Nanobody recognition of a toxin from Aurantimonas sp. 22II-16-19i

This site on a toxin from Aurantimonas sp. 22II-16-19i poses a problem of mixed chemistry. Leucines and a tryptophan lie among acidic and basic side chains and exposed backbone, so a binder must cover nonpolar surface without leaving polar groups stripped of water and unpaired.

The target, possibly one domain of the toxin: MKIAWSDEKDAILKQQYGFGFDRVVVALSAERLLDERAHPNRVRYPHQYQWIVEIDGYAWVVPFVRRADGVFFKTMYPSRKATKHYLESRK

The starting nanobody: DVQLQASGGGSVQAGGSLRLSCVASQNISGMLLVGWYRQVPGSQRERVALIASRRIRYAGSVEGRFTISRDNAKNSIYLQMNNLKPEDSAVYYCRAAGLLEYWGQGTQVTVSS

Computed backbone of the complex, before any changes:
Amino acid sequence: MKIAWSDEKDAILKQQYGFGFDRVVVALSAERLLDERAHPNRVRYPHQYQWIVEIDGYAWVVPFVRRADGVFFKTMYPSRKATKHYLESRK
Amino acid sequence: DVQLQASGGGSVQAGGSLRLSCVASQNISGMLLVGWYRQVPGSQRERVALIASRRIRYAGSVEGRFTISRDNAKNSIYLQMNNLKPEDSAVYYCRAAGLLEYWGQGTQVTVSS
Repeated sequence: MKIAWSDEKDAILKQQYGFGFDRVVVALSAERLLDERAHPNRVRYPHQYQWIVEIDGYAWVVPFVRRADGVFFKTMYPSRKATKHYLESRK
Repeated sequence: DVQLQASGGGSVQAGGSLRLSCVASQNISGMLLVGWYRQVPGSQRERVALIASRRIRYAGSVEGRFTISRDNAKNSIYLQMNNLKPEDSAVYYCRAAGLLEYWGQGTQVTVSS
């Protein structure tokens, strides 16, 4: 059972944000999973889901697919909308 | 391989209560999330309640009436359903998920007016 991702995508994310998918793994292990939701386009992506995780006080959307032996992370991006919805109501 | 066994369904008049139980064959305390979903024939399965880490979420149609809980010592997930309505009639499925996901076989809830 494993977590996987594209090394090319991870490198792009590290250039863009200063960190990559390994921070999602840390967040999951630290009980920072805020939600799991279906992909908003259920017609085109009926089997894709999104994890919403907290990293450094901000909510990140992590689209993924489940495979027979684990999950494959597609990408990750920070979300002001998700941060407002899941985190700002606490302050 | 984790097996989930759902139970507690039945027939009840509107306004009544039921408590659903879901017992896992193995320890599920390490699962990232647990939840209850429901499905009527011809429709997609819809989420009713979710525990993700320590955060609880409900579908708007059941908020204030349903309560999800888990008991890790008993490897169990529960759904307390109060003030039931005919619209709540469905097969209810429990779910436990992390990197893999597992579903219960379903338990029928029927609410008559």

All structures and binding effects described here are computed predictions, not measurements. Residues are numbered sequentially along each chain, without an antibody scheme.

Initially, the binder's CDR1 loop rests against target Leu28, Glu36 and Trp51, while CDR2 follows the target from Glu31 to Asp35. CDR3 reaches the toxin's amino terminus, Glu36 and Arg66, and binder framework residue Arg47 pairs with target Asp35.

Mutant 1. Changing Leu33 to Phe in CDR1 is predicted to weaken binding greatly. The leucine touches target Glu36, whereas the ring also meets the target's own Leu33, Asp35 and Trp51. Binder Ala52 loses its contact with target Leu33, suggesting that the added bulk disturbs the neighboring fit.

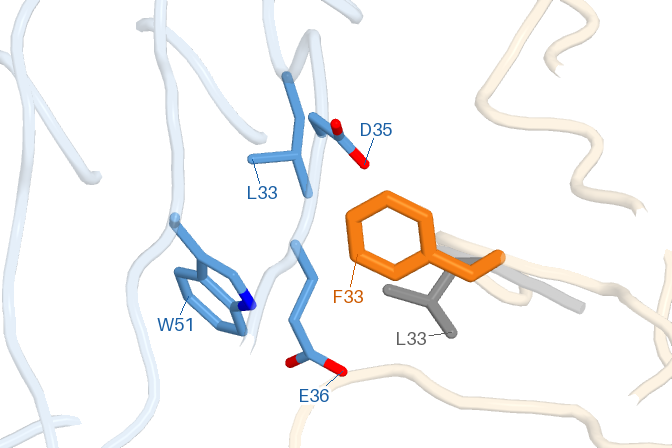
Binder Leu33 (gray) to Phe (orange), with target Leu33, Asp35, Glu36 and Trp51 in blue. These views use one predicted model apiece and draw its polar contacts as dashes; the text counts only contacts that most of the models share.

Mutant 2. With Leu32 to Phe in CDR1, computed binding goes up. The ring keeps the leucine's contacts with target Leu28 and Trp51 and adds target Leu33, probably covering this nonpolar patch more fully. Binder Arg57 also gains a hydrogen bond to the backbone of target Leu34. The substitution is carried forward.

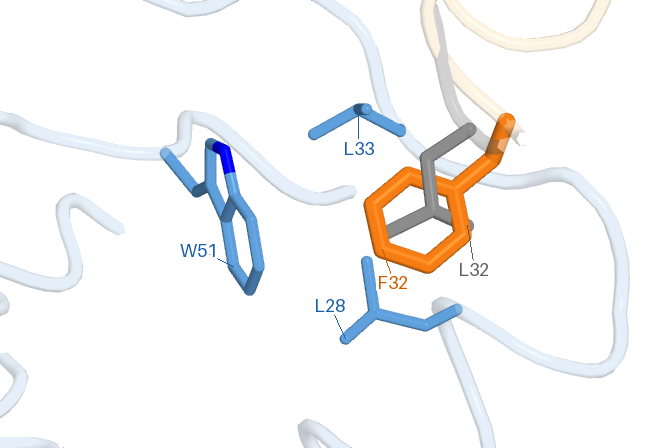
Binder Leu32 to Phe, with target Leu28, Leu33 and Trp51.

Mutant 3. Glu101 to Lys in CDR3 is far inferior by the score to the best design so far. The glutamate lies against target Arg66, and the mutant cannot be placed reliably on the toxin. Repulsion between lysine and arginine is a plausible cause.

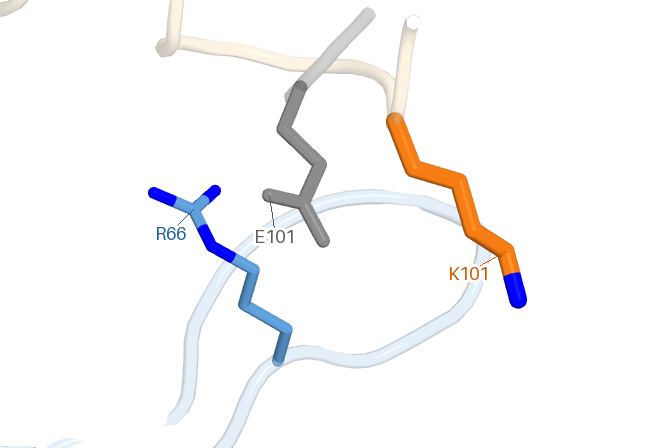
Binder Glu101 to Lys, overlaid on the earlier pose, with target Arg66.

Mutant 4. Leu33 to Ile in CDR1 leaves computed binding about the same. Isoleucine retains the contacts with target Leu33 and Glu36 and adds Trp51. The position seems to tolerate different branching at equal volume, but leucine stays.

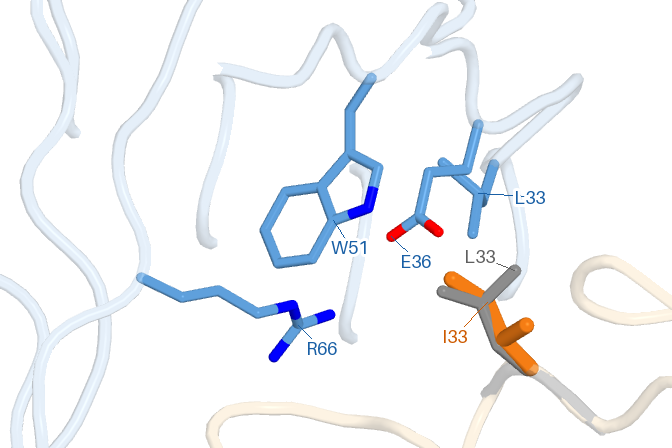
Binder Leu33 to Ile, with target Leu33, Glu36, Trp51 and Arg66.

Mutant 5. The calculation strongly disfavors Arg95 to Leu in CDR3. Arginine forms a salt bridge with Glu36 on a target strand, which leucine cannot do, and no dependable model of the complex emerges. That pairing apparently outweighs the arginine's closeness to positively charged target Arg66.

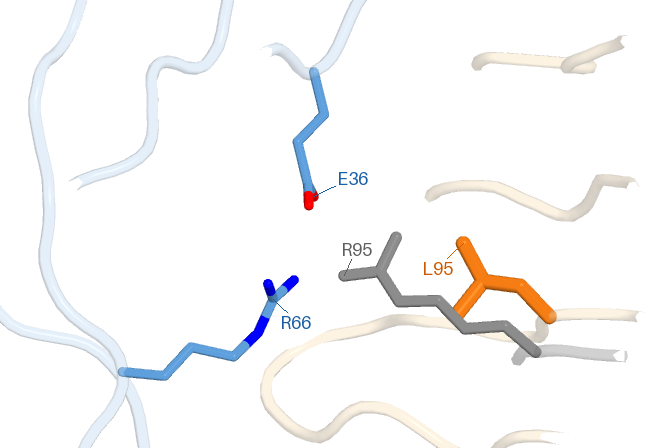
Binder Arg95 to Leu, with target Glu36 and Arg66.

Mutant 6. Leu99 to Glu in CDR3 is expected to hurt badly. Leucine lies against target Lys2 and Ile3, and its backbone hydrogen-bonds to target Arg66. Glutamate trades these for a main-chain hydrogen bond with target Met1. New polar contacts elsewhere, including a salt bridge from binder Glu101 to target Arg66, seem not to repay the losses.

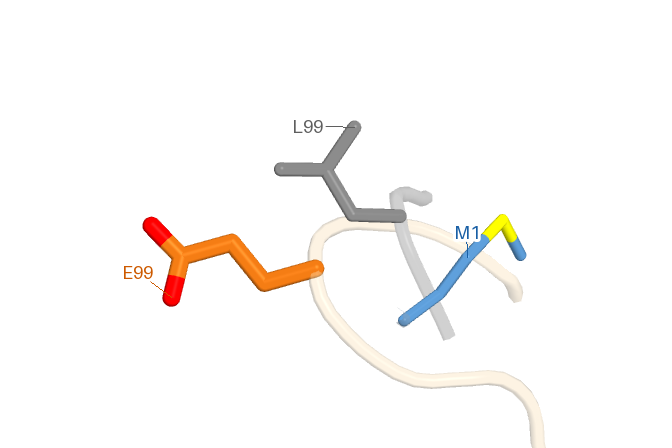
Binder Leu99 to Glu near target Met1, with the earlier binder overlaid on the new pose.

Mutant 7. Ser53 to Gln in CDR2 is about even by the score. Serine touches target Glu31 and hydrogen-bonds to the backbone of target Leu33. Glutamine does both and also bonds to the backbone of target Leu28 and Arg32. However, binder Phe32 and Leu33 lose contact with target Leu33, perhaps cancelling the gain. Serine is retained.

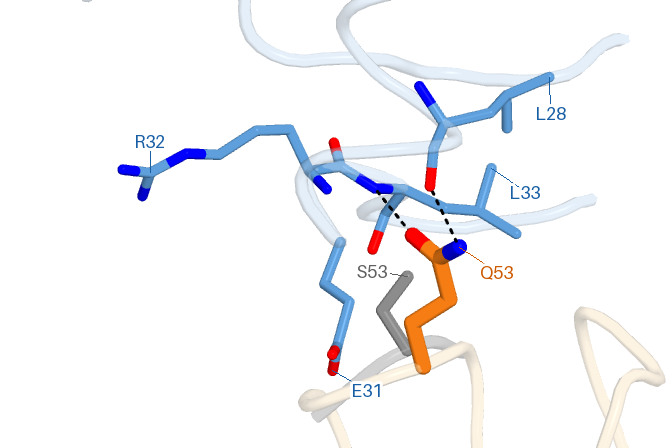
Binder Ser53 to Gln, with target Leu28, Glu31, Arg32 and Leu33.

Mutant 8. Predicted binding hardly moves with Arg54 to Lys in CDR2. Either side chain rests against Glu31 in a target loop and forms a salt bridge with it. The two cations appear interchangeable, and arginine remains.

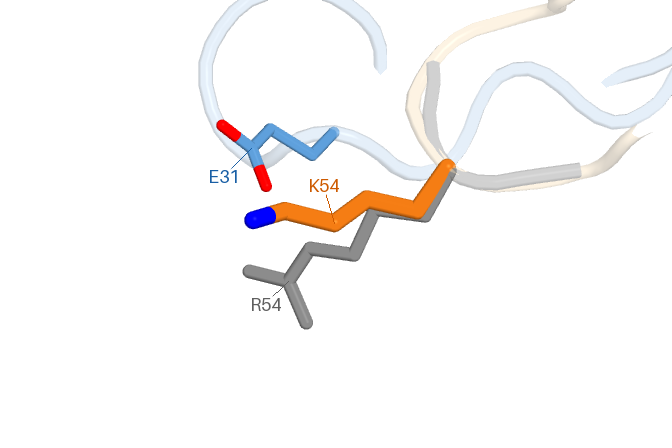
Binder Arg54 to Lys, with target Glu31.

Mutant 9. Ala52 to Arg in CDR2 sends computed binding sharply down. Alanine sets its methyl group against target Leu33, while the mutant finds no convincing bound arrangement. A long, charged side chain probably has too little room at this close nonpolar contact.

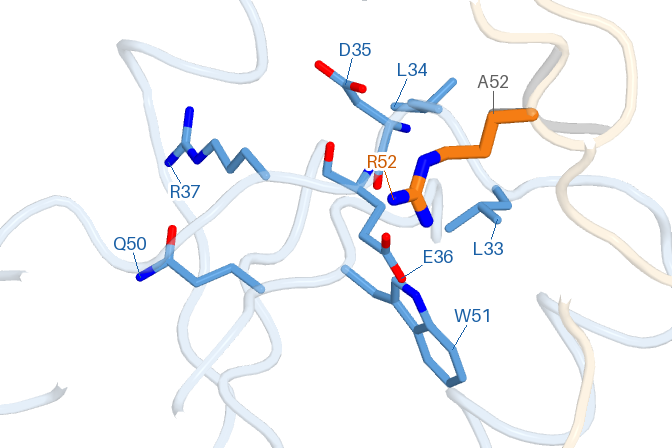
Binder Ala52 to Arg, overlaid on the earlier pose, with target Leu33 through Arg37, Gln50 and Trp51.

Mutant 10. Arg57 to Ser in CDR2 is predicted to weaken binding severely. Arginine lies against target Asp35 and Tyr86, forms a salt bridge with the former, and hydrogen-bonds to the backbone of target Leu34. Serine only grazes Asp35 and seems too short to span these partners.

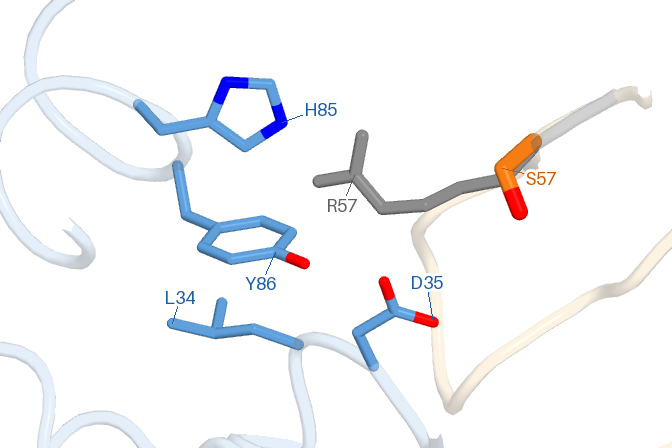
Binder Arg57 to Ser, with target Leu34, Asp35, His85 and Tyr86.

Mutant 11. Leu33 to Arg in CDR1 is heavily disfavored by the calculation. Leucine fits against target Leu33 and Glu36, but with arginine the binder's placement becomes uncertain. Although the nearby acids might attract a cation, its size or the proximity of target Arg37 and Arg66 may count for more.

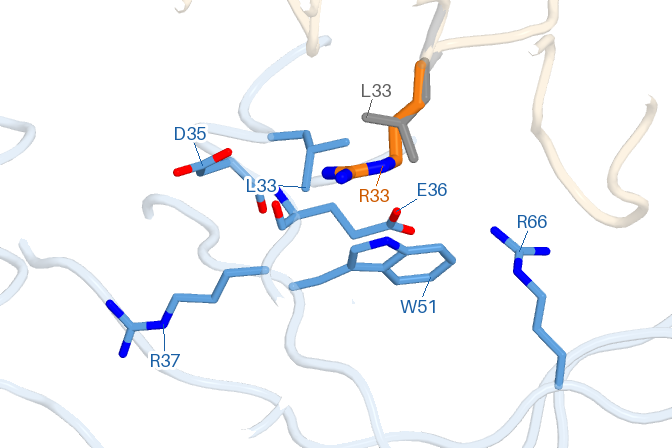
Binder Leu33 to Arg, overlaid on the earlier pose, with target Leu33, Asp35, Glu36, Arg37, Trp51 and Arg66.

Mutant 12. By the score, Ser53 to Tyr in CDR2 is far inferior. The hydrogen bond to the target backbone moves from Leu33 to Leu28, and binder Ala52 and Arg54 lose packing contacts. The rigid ring probably displaces its neighbors, whereas flexible glutamine can keep the original bond.

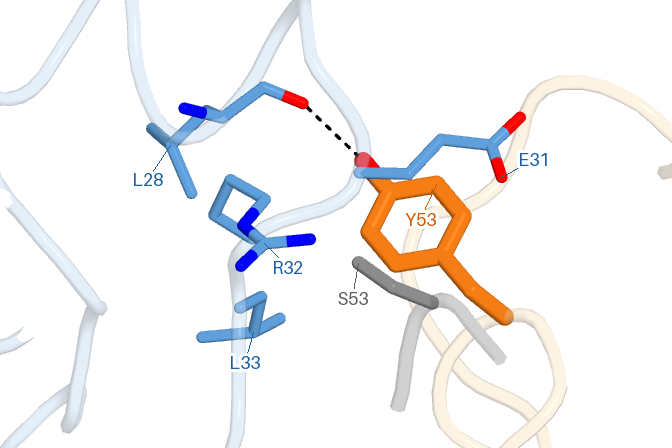
Binder Ser53 to Tyr, with target Leu28, Glu31, Arg32 and Leu33.

Mutant 13. Ala52 to Ile in CDR2 is expected to hurt. Isoleucine extends beyond target Leu33 to Leu34 and Asp35, but binder Leu33 loses its packing and binder Arg57 its hydrogen bond to the target backbone. Together with the arginine result at this position, this suggests space for only a small residue.

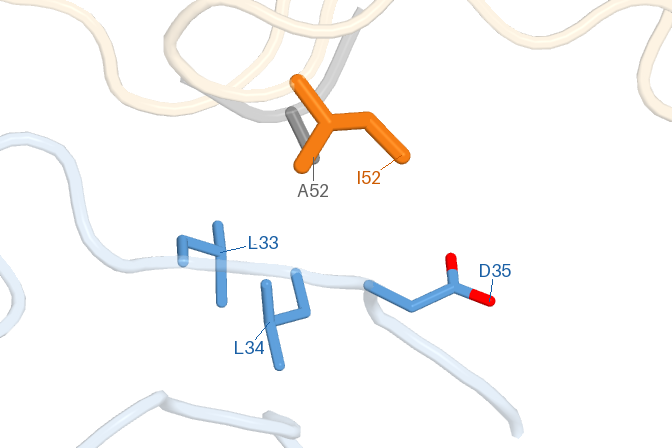
Binder Ala52 to Ile, with target Leu33, Leu34 and Asp35.

Mutant 14. The calculation is indifferent to Leu100 to Ile in CDR3. Both isomers touch Asp69 in a target loop, and isoleucine also reaches target Met1. Contact with a possibly mobile chain end may be worth little, and the substitution is not kept.

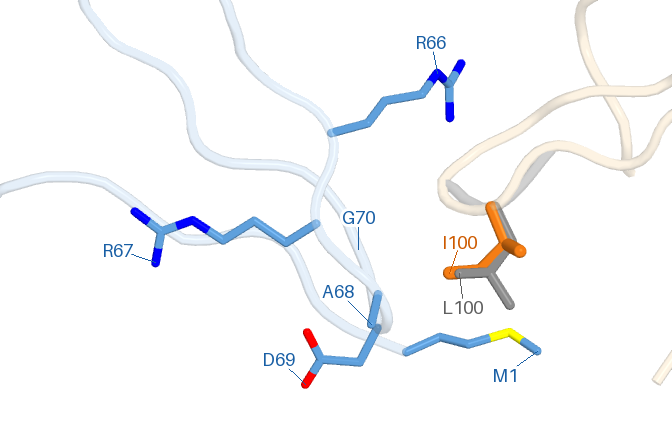
Binder Leu100 to Ile, with target Met1 and Arg66 through Gly70.

Mutant 15. Computed binding goes down steeply with Arg95 to Pro in CDR3. Proline cannot supply the salt bridge to target Glu36, and the mutant has no trustworthy bound structure. It may also distort the backbone, but the similar result with leucine points to the lost charge pair.

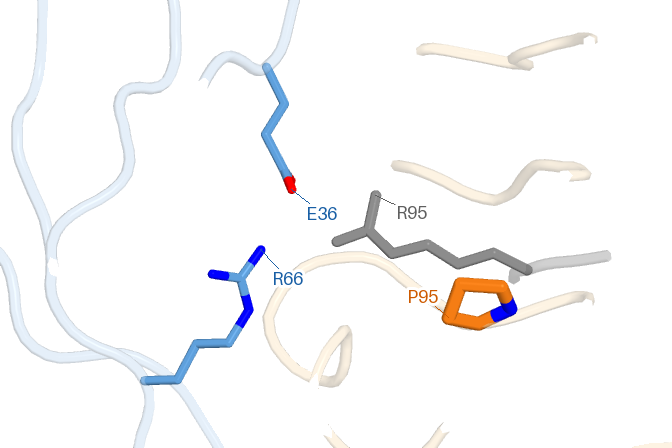
Binder Arg95 to Pro, with target Glu36 and Arg66.

Mutant 16. Arg57 to His in CDR2 is predicted to strengthen binding. Histidine gives up the salt bridge to target Asp35 but, unlike serine, still packs against Asp35 and Tyr86 and bonds to the target's Leu34 backbone. Those contacts therefore seem more important than charge. Binder Arg55 exchanges a salt bridge with target Glu54 for a hydrogen bond to the Tyr86 backbone, and binder Glu101 gains a salt bridge with target Arg66; either may contribute. This becomes the best design so far.

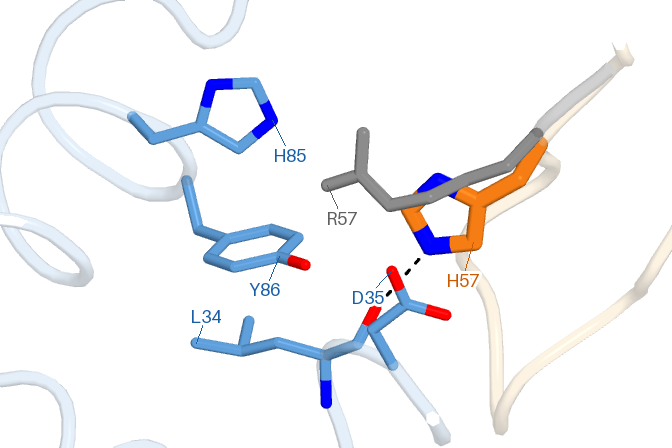
Binder Arg57 to His, with target Leu34, Asp35, His85 and Tyr86.

Mutant 17. Arg54 to Ile in CDR2 is expected neither to help nor to hurt. The salt bridge with target Glu31 disappears, and isoleucine scarcely reaches that residue. This ion pair apparently contributes little, perhaps because water competes for both charges. Arginine stays.

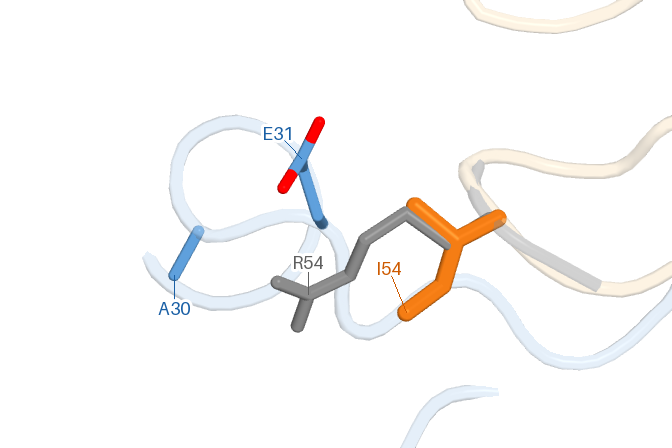
Binder Arg54 to Ile, with target Ala30 and Glu31.

Mutant 18. Leu100 to Phe in CDR3 makes no appreciable difference to computed binding. The ring adds target Lys2 and Gly70 to the existing Asp69 contact, while binder Glu101 loses its salt bridge with target Arg66. The effects may offset each other, and leucine is kept.

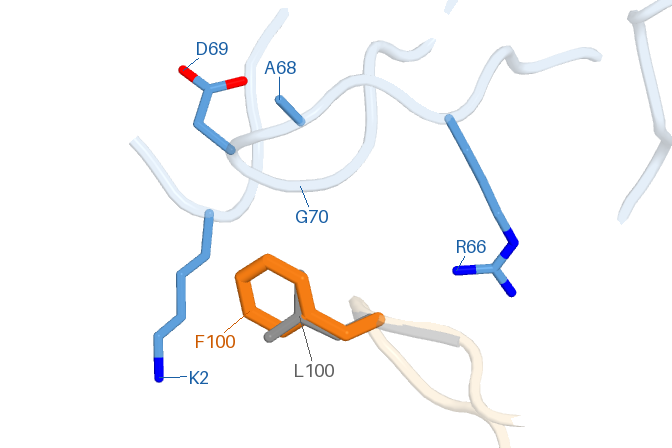
Binder Leu100 to Phe, with target Lys2, Arg66, Ala68, Asp69 and Gly70.

The best design overall combines Leu32 to Phe with Arg57 to His. It is far superior to the start by the score, and its interface is predicted with confidence.

Its sequence: DVQLQASGGGSVQAGGSLRLSCVASQNISGMFLVGWYRQVPGSQRERVALIASRRIHYAGSVEGRFTISRDNAKNSIYLQMNNLKPEDSAVYYCRAAGLLEYWGQGTQVTVSS

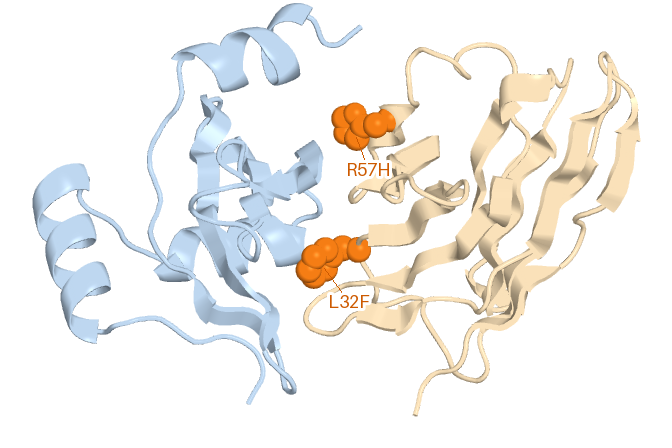
The final complex, with the target pale blue, the binder pale orange, and binder Phe32 and His57 as orange spheres.

Against this target, the predictions favor an aromatic ring at binder position 32, covering target Leu28, Leu33 and Trp51. Nearby, they prefer a medium aliphatic residue at binder position 33, a small one at 52, and serine or glutamine at 53 to bond with the target backbone. Histidine suits position 57, combining packing with a hydrogen bond. In CDR3 they favor Arg95 opposite target Glu36, Glu101 opposite target Arg66, and nonpolar Leu99. Binder Arg47 keeps its salt bridge with target Asp35, though no mutant tests it, and positions 54 and 100 tolerate the substitutions tried.

The calculation disfavors added bulk at binder positions 33 and 52, tyrosine at 53, a short side chain at 57, loss of Arg95, an acid at 99 and charge reversal at 101. Extra contacts alone do not ensure better predicted binding, especially when neighboring residues lose theirs.